A tyrosine on a strand marks this site on a peptidoglycan-binding protein from Pseudonocardiaceae, with two methionines and an isoleucine nearby and charged loops around them. Every structure and outcome described here is computed rather than measured.

The target sequence is: MGRVKGWVSDAAEFLGCAYGETDLIGVAQRANASDHPTGHALDIMVRGQKGDRIADCALANADELGVKYVIWEQRMNDGSGWSTMEDRGDDTANHYDHVHISFDERAGSGEPDLGRCA

The starting design, a helical minibinder, is: QISKKTVQQMVDMIKYIFKKFQKKVDSDSADDLELFYFSAKKAYKEKDPKKQREMFDTTARDTIKLLAYLGKTSPEIFEEYLIFSNFVANN

The predicted pose of the binder on its target:
């Protein structure tokens, strides 16, 4: 597991709590290199309906968590709605086996609200 | 304030870069290029001239940063960085 920024780690803990603390062990964390211009990312290994819930919860708390965009099941959402991405040829490249969350270079405002996550 | 023609040119340039390089770069960079393409299209559709200019500047700056980063290890992308940067500098 590589180094991650504190707000990325806080987001992983928050989302893990929202969708079952029993699944936290299976969450894979990946930080972008520190010199990558778009900040850091978190890949949460999941399929199906639980991924839907994680993606929606991250988006509902995007300002608090410092989320820039979410990619899930070949769709991208930067807070303004889902847009269909190009087909990249397999489940992993099309994000069917994980929720990809990209973060801002600065921490979010803090205090995410589990009540927004249904 | 920025012309609709200039914003369309940015859309076309980012689309070309994304299509050409999406399978030649790491997945995070491909995701970012696709985001910048979507962002450029949103800037083109924006009706408020002040907001349109802001969206253009933000998308252009982010694209330049990514191309500069990728260009460190790809002469082909470095060429695109120079072309795109010159376009932005003239607008």
């Amino acid at each position: 597991m590589g180094r991650v920024k504190g707000w990325v780690s806080d987001a992983a803990e928050f989302l893990g709590c929202a969708y079952g603390e029993t699944d936290l062990i299976g969450v894979a964390q990946r930080a972008n290199a520190s010199d990558h211009p778009t900040g850091h990312a978190l890949d949460i290994m999941v399929r199906g309906q639980k991924g839907d819930r994680i993606a929606d919860c991250a988006l509902a708390n995007a300002d608090e968590l410092g989320v820039k965009y979410v990619i899930w099941e070949q769709r991208m959402n930067d807070g303004s709605g889902w847009s269909t991405m190009e087909d990249r040829g397999d489940d992993t490249a099309n994000h069917y086996d994980h929720v990809h969350i990209s973060f801002d270079e600065r921490a979010g405002s803090g205090e995410p609200d589990l009540g927004r996550c249904a | 304030q920025i012309s609709k023609k200039t914003v369309q040119q940015m859309v076309d340039m980012i689309k070309y870069i994304f299509k050409k390089f999406q399978k030649k770069v790491d997945s995070d960079s491909a995701d970012d290029l696709e985001l910048f393409y979507f962002s450029a299209k949103k800037a083109y559709k924006e009706k408020d001239p002040k907001k349109q200019r802001e969206m253009f500047d933000t998308t252009a700056r982010d694209t330049i940063k990514l191309l500069a980063y990728l260009g460190k290890t790809s002469p082909e992308i470095f060429e695109e960085y120079l072309i795109f940067s010159n376009f932005v500098a003239n607008n």

The binder's second helix makes most of the contacts, flanked by the first and third. Each trial mutates the template, the best design so far, and is compared with it. Mutated residues belong to the binder, and the partners they touch belong to the target.

Trial 1 changes Asp32 to Ala, Lys42 to Pro and Tyr69 to Lys. Asp32 hydrogen-bonds to the target's Thr38 and Tyr69, Lys42 to Ser80 while pairing with Asp78, and the binder's Tyr69 lies against Asp35, His36 and Pro37. The calculation strongly disfavors the set and finds no reliable placement. Lost contacts and a proline within a helix could both contribute.

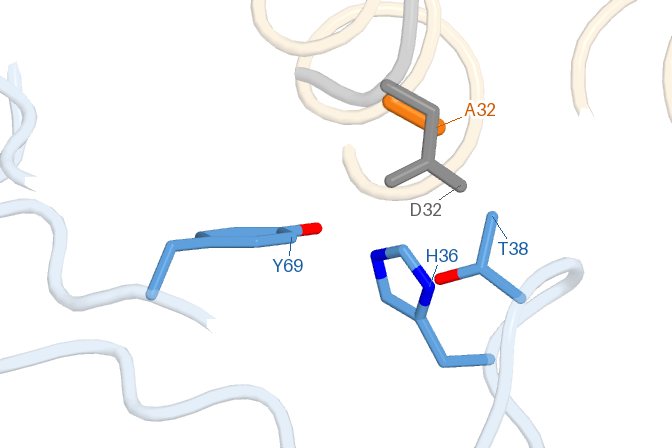
Asp32 to Ala near target His36, Thr38 and Tyr69, with the old side chain gray, the new one orange and target residues blue. Here and below, any dashes link polar atoms that lie close in one sampled model; the text goes by what most predictions agree on, which may be fewer bonds.

Trial 2 takes Gln22 to Asn, Ala30 to Gly and Lys42 to Glu. The first two only graze Glu86 and Arg88, respectively, while Lys42 pairs with Asp78. The variant scores below the template, and its position is uncertain. Glutamate may repel Asp78, and glycine may loosen the helix.

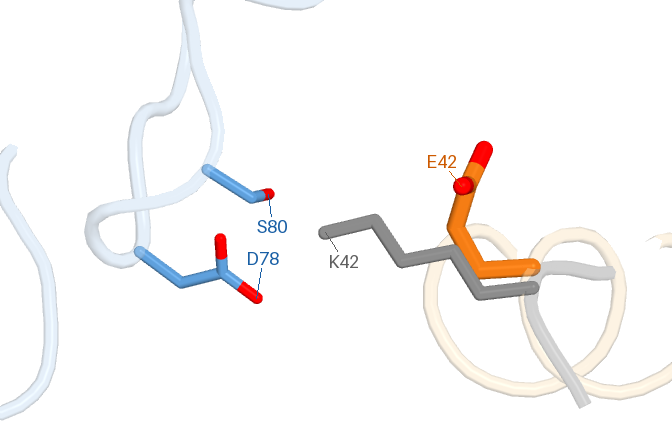
Lys42 to Glu beside target Asp78 and Ser80.

In trial 3, Lys19 to Arg alters a partner of Glu86, Asp31 to Leu replaces a residue touching Ile71 and pairing with Arg88, and Tyr69 to Asn removes the ring beside Pro37. The predicted effect is neutral, so the template stays. The binder shifts, Leu31 meets Ser34, Met85 and Arg88, and neither Arg19 nor Asn69 holds a steady contact. New packing perhaps offsets several lost polar bonds.

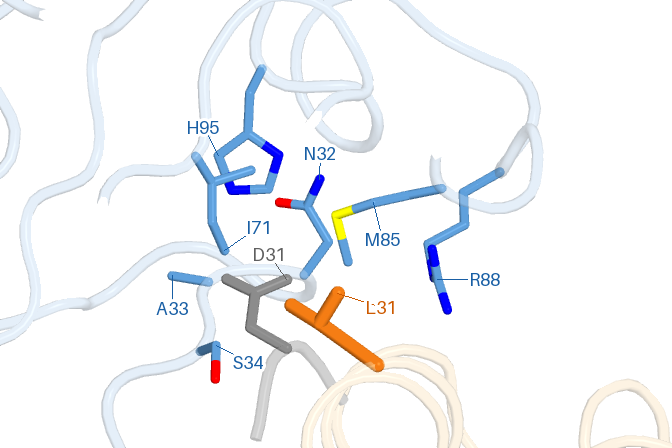
Asp31 to Leu among target Ser34, Ile71, Met85 and Arg88.

Trial 4 makes one mutation, Met55 to Ile, at a third-helix position with no lasting target contact. It scores level with the template and is not kept. Isoleucine also stays clear of the target, although the binder's Asp31 picks up a hydrogen bond to His95.

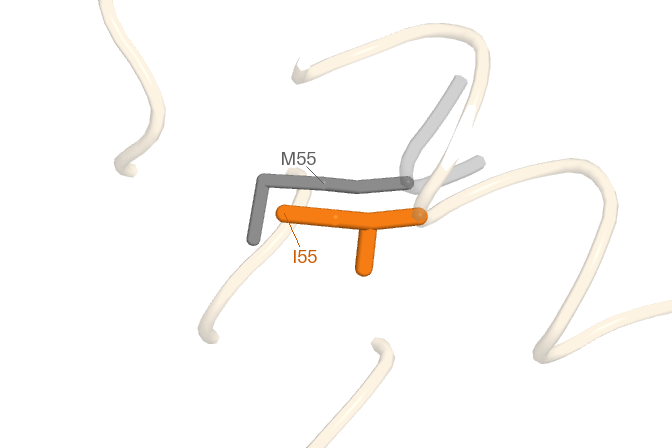
Met55 to Ile, with no target residue close enough to draw.

Trial 5 combines Asp31 to Glu, Leu35 to Arg and Phe38 to Tyr. Asp31 pairs with Arg88, Leu35 covers the target's Tyr69, Met76 and Asp78, and Phe38 rests on Met76, Ser83 and Met85. The modelled interface deteriorates sharply, leaving no trustworthy arrangement. Putting a charge and a hydroxyl on this largely nonpolar patch is a plausible cause.

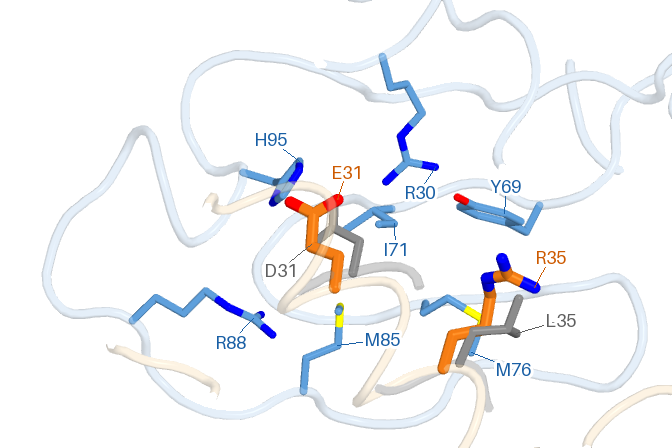
Asp31 to Glu and Leu35 to Arg near target Tyr69, Ile71, Met76 and Arg88.

Trial 6 brings Lys19 to Ala, Asp31 to Phe and Phe38 to Leu, affecting salt bridges to Glu86 and Arg88 and the ring over the methionines. This variant is predicted to bind far more weakly and cannot be placed with confidence. Losing both charge pairs while shrinking a central side chain may be too much.

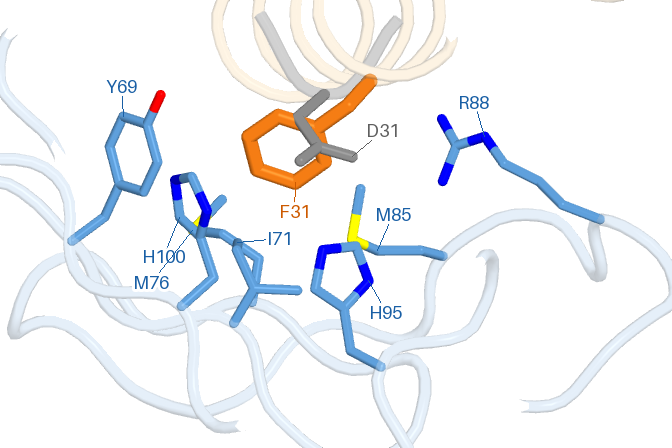
Asp31 to Phe near target Ile71, Met85, Arg88 and His95.

Trial 7 changes Asp28 to Glu, Glu34 to Asn and Lys42 to Asp. The originals pair with Arg30, Arg88 and Asp78, respectively, and Glu34 also touches Met85 and bonds to the backbone of Glu86. The predicted effect is strongly negative, with no settled binding mode. Asparagine is neutral and probably too short, and Asp42 would face another acid.

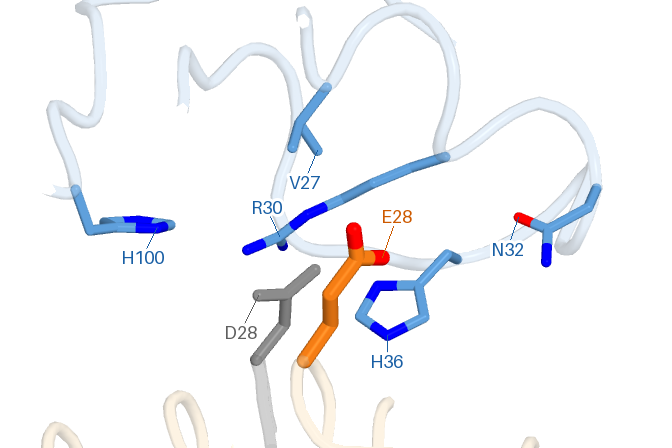
Asp28 to Glu near target Arg30, Asn32 and His36.

Trial 8 introduces Asp31 to Gln, Leu35 to Phe and Leu66 to Tyr, at residues touching Ile71 and Arg88, the patch around Met76, and Pro37, respectively. The modelled interface improves, and this becomes the template. Gln31 gives up the salt bridge but meets Ile71 and Met85 and bonds to His95. Phe35 keeps leucine's partners and adds Lys68, while Tyr66 stays on Pro37. Broader packing may help, but the mutations cannot yet be separated.

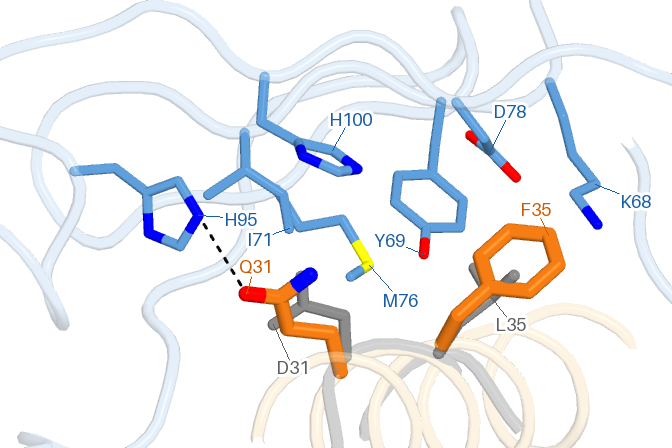
Asp31 to Gln and Leu35 to Phe near target Lys68, Tyr69, Ile71, Met76 and His95.

Trial 9 tests Phe18 to Val, Lys42 to Gln and Lys72 to Arg. Phe18 leans on Glu86, and the lysines pair with Asp78 and Asp35, respectively. The set is disfavored by the calculation. Arg72 retains its salt bridge, but Val18 loses touch, Gln42 only brushes Ser80, and the binder's Phe38 trades Met85 for Asp78. Those losses likely explain the decline.

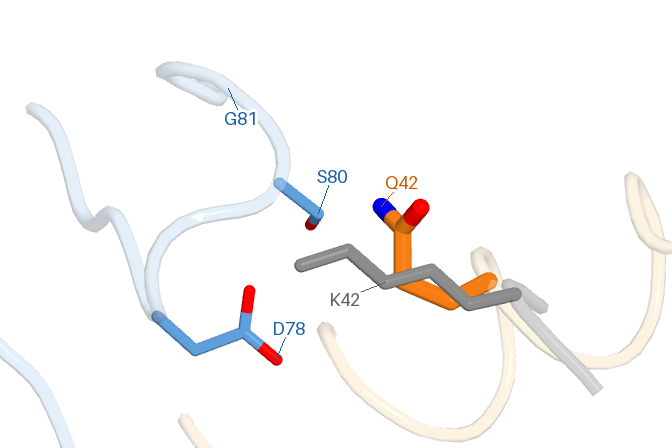
Lys42 to Gln beside target Asp78, Ser80 and Gly81.

Trial 10 returns Gln31 to Asp, changing only the residue that touches Ile71, Met85 and His95. The design is predicted to bind more tightly and becomes the template. Aspartate keeps Ile71 and the His95 bond while restoring the salt bridge to Arg88, the likely benefit. Trial 8's gain therefore probably comes from its aromatic residues.

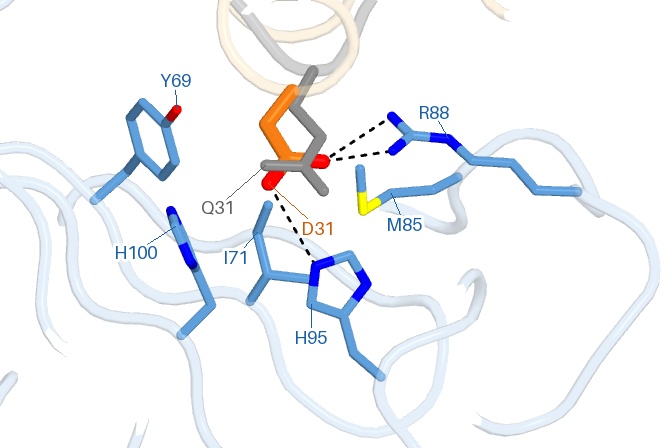
Gln31 to Asp among target Ile71, Met85, Arg88 and His95.

Trial 11 takes Phe18 to Tyr, Glu34 to Met and Lys42 to Tyr, replacing contacts with Glu86, with the Met85 to Arg88 loop, and with Asp78 and Ser80. It scores far below the template. The binder moves, with Tyr18 bonding to Arg88, Met34 settling among Ile71, Met76 and Met85, and Tyr42 meeting Lys68. These new contacts apparently cannot replace the salt bridges that held the helix in register.

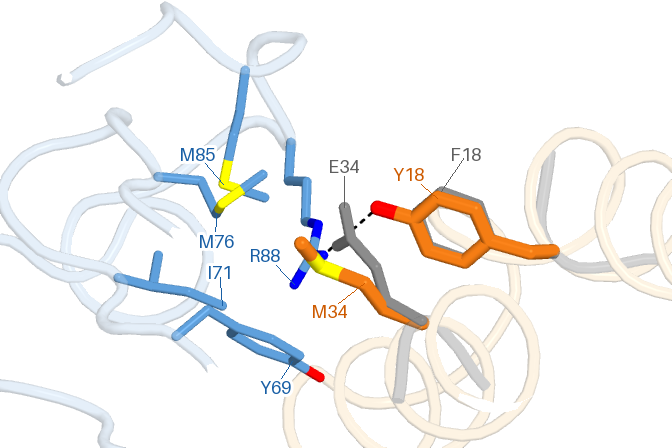
Glu34 to Met and Phe18 to Tyr near target Ile71, Met76, Met85 and Arg88, with the old binder superimposed on the new pose.

Trial 12 combines Lys19 to Arg, at the salt bridge to Glu86, with Phe36 to Leu and Phe78 to Arg, where neither ring steadily touches the target. The calculation favors the set, and all three carry forward. Arg19 keeps the same pairing, while Leu36 and Arg78 remain off the interface, so the contacts do not explain the gain.

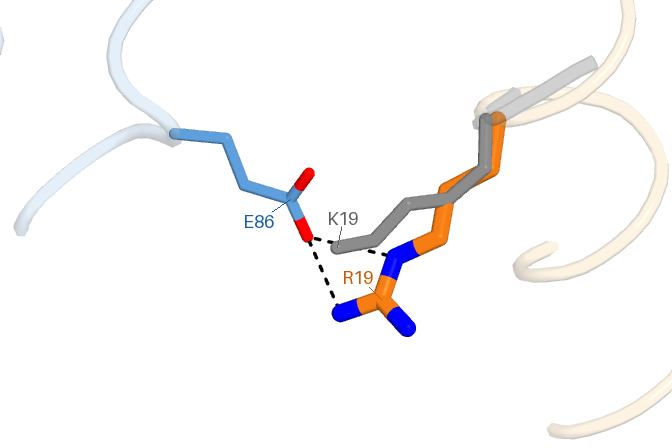
Lys19 to Arg beside target Glu86.

Trial 13 makes Glu34 to Asp, Phe35 to Thr and Lys72 to Arg. Glu34 grips the loop carrying Arg88, Phe35 spans the target's Lys68, Tyr69 and Met76, and Lys72 pairs with Asp35. Predicted binding is much weaker. Arg72 again keeps its partner, but Asp34 retains only Met85, and Thr35 only the target's Tyr69. Both seem too short, even though aspartate preserves the charge.

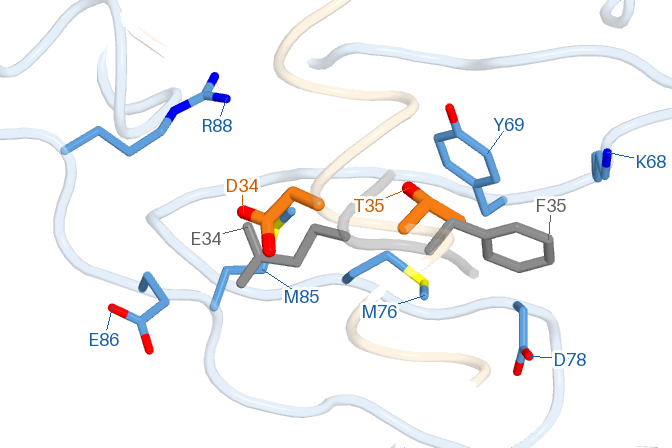
Glu34 to Asp and Phe35 to Thr near target Lys68, Tyr69, Met76, Met85, Glu86 and Arg88.

Trial 14 changes Asp32 to Glu, Phe38 to Glu and Tyr66 to Glu. In the template, Asp32 bonds to the target's Arg30, Thr38 and Tyr69, Phe38 covers Met76 and Ser83 through Met85, and Tyr66 lies along His36 through Thr38. The predicted effect is negative. Glu32 keeps its hydrogen bonds but swaps Arg30 for Lys68, Glu38 merely skims Ser83, and Glu66 keeps only a bond to His36. The binder's Tyr69 and Lys72 also release Asp35. Lost aromatic packing is a likely cost.

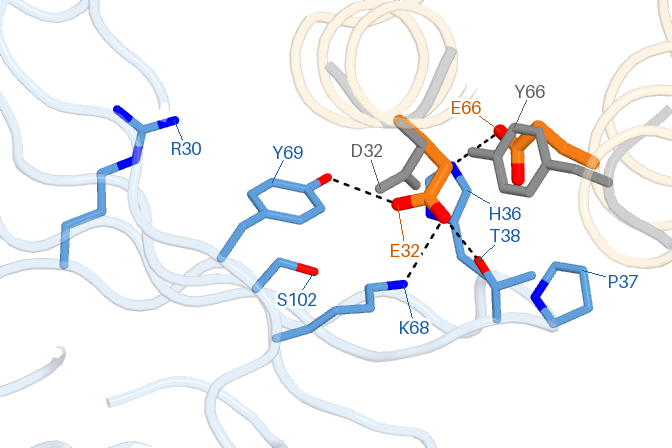
Asp32 to Glu and Tyr66 to Glu near target Arg30, His36, Pro37, Thr38, Lys68 and Tyr69.

Trial 15 reverts Tyr66 to Leu, removing a ring that bonds to His36 and touches Pro37 and Thr38. The modelled interface fares about the same, and the template keeps tyrosine. Leucine touches only Pro37, which appears sufficient. By elimination, Phe35 is the likeliest source of trial 8's gain, although it is never tested alone.

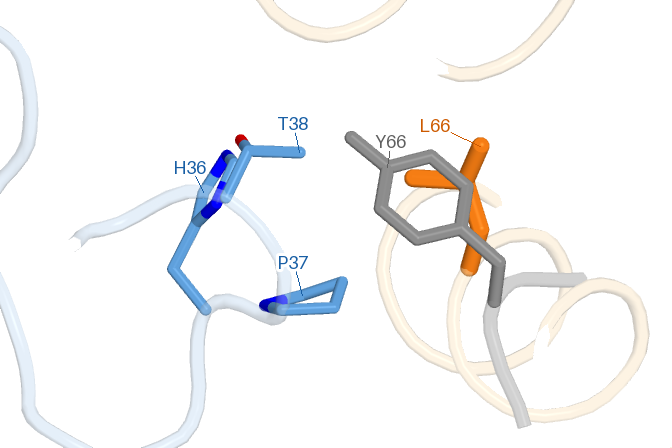
Tyr66 to Leu beside target His36, Pro37 and Thr38.

Trial 16 combines Glu34 to Lys, Phe35 to Met and Tyr66 to His, at residues facing Arg88, the Met76 patch and the Pro37 loop. The calculation disfavors it heavily and yields no dependable complex. A positive charge facing Arg88 is an obvious suspect, though two rings change as well.

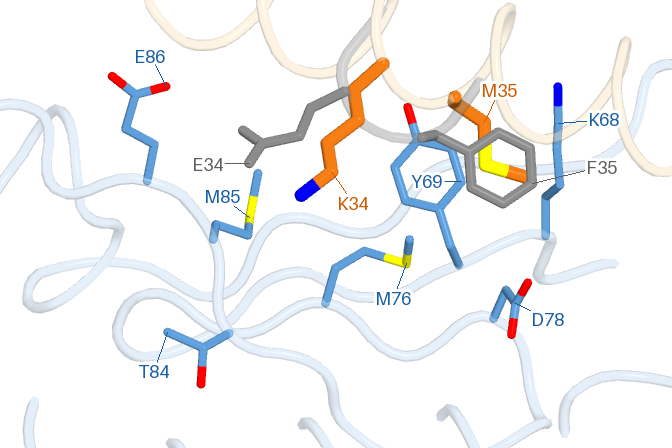
Phe35 to Met and Glu34 to Lys near target Lys68, Tyr69, Met76, Met85 and Glu86.

Trial 17 changes Lys5 to Glu, on the first helix and without a steady target partner. Predicted binding is essentially unchanged, and the template stays. Glutamate finds no partner either, which probably makes the charge reversal harmless.

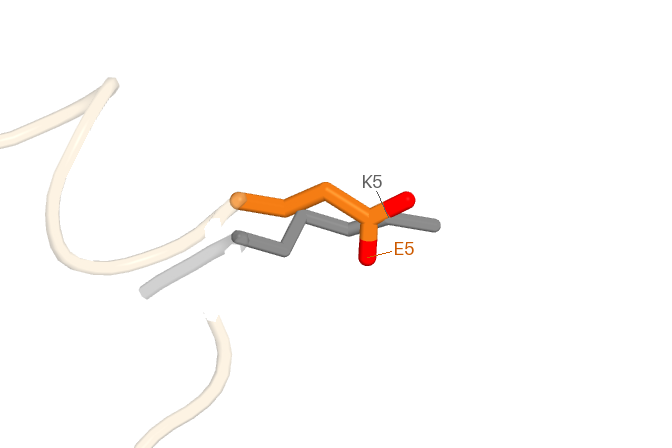
Lys5 to Glu, with no target residue within drawing range.

The best design is the template from trial 12, which scores far above the start and has a confidently predicted interface. It carries Lys19 to Arg, Leu35 to Phe, Phe36 to Leu, Leu66 to Tyr and Phe78 to Arg.

Its sequence is: QISKKTVQQMVDMIKYIFRKFQKKVDSDSADDLEFLYFSAKKAYKEKDPKKQREMFDTTARDTIKYLAYLGKTSPEIREEYLIFSNFVANN

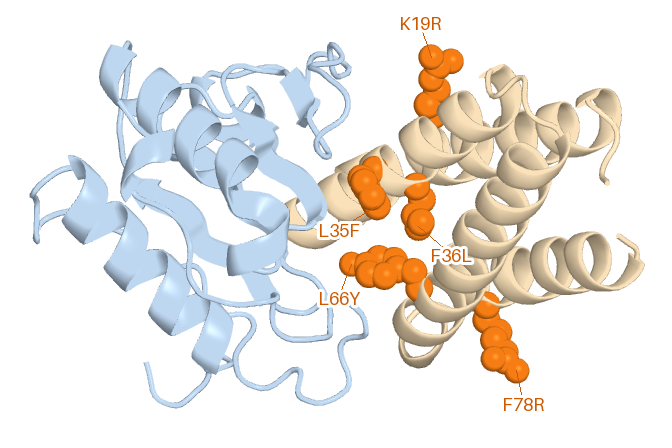
The final complex, with the target pale blue, the binder pale orange and side chains that differ from the start as orange spheres.

For this target, the predictions favor a helix with a nonpolar center and matched charges around it. Phenylalanines at binder positions 35 and 38 cover the target's Tyr69, Met76 and Met85. Aspartate at 31 pairs with Arg88 and bonds to His95, and it is the only residue whose benefit a single mutation shows. Glutamate at 34 has the length to reach both Arg88 and the Glu86 backbone, while aspartates at 28 and 32 engage Arg30, the latter also bonding to the target's Thr38 and Tyr69. Basic residues at binder positions 19, 42 and 72 meet the target's Glu86, Asp78 and Asp35, and either leucine or tyrosine at 66 serves against Pro37.

The calculation disfavors designs with small or charged residues at 35 or 38, a shortened, neutral or positive residue at 34, or no positive charge at 42. Those mutations always come with others, so each individual penalty remains an inference.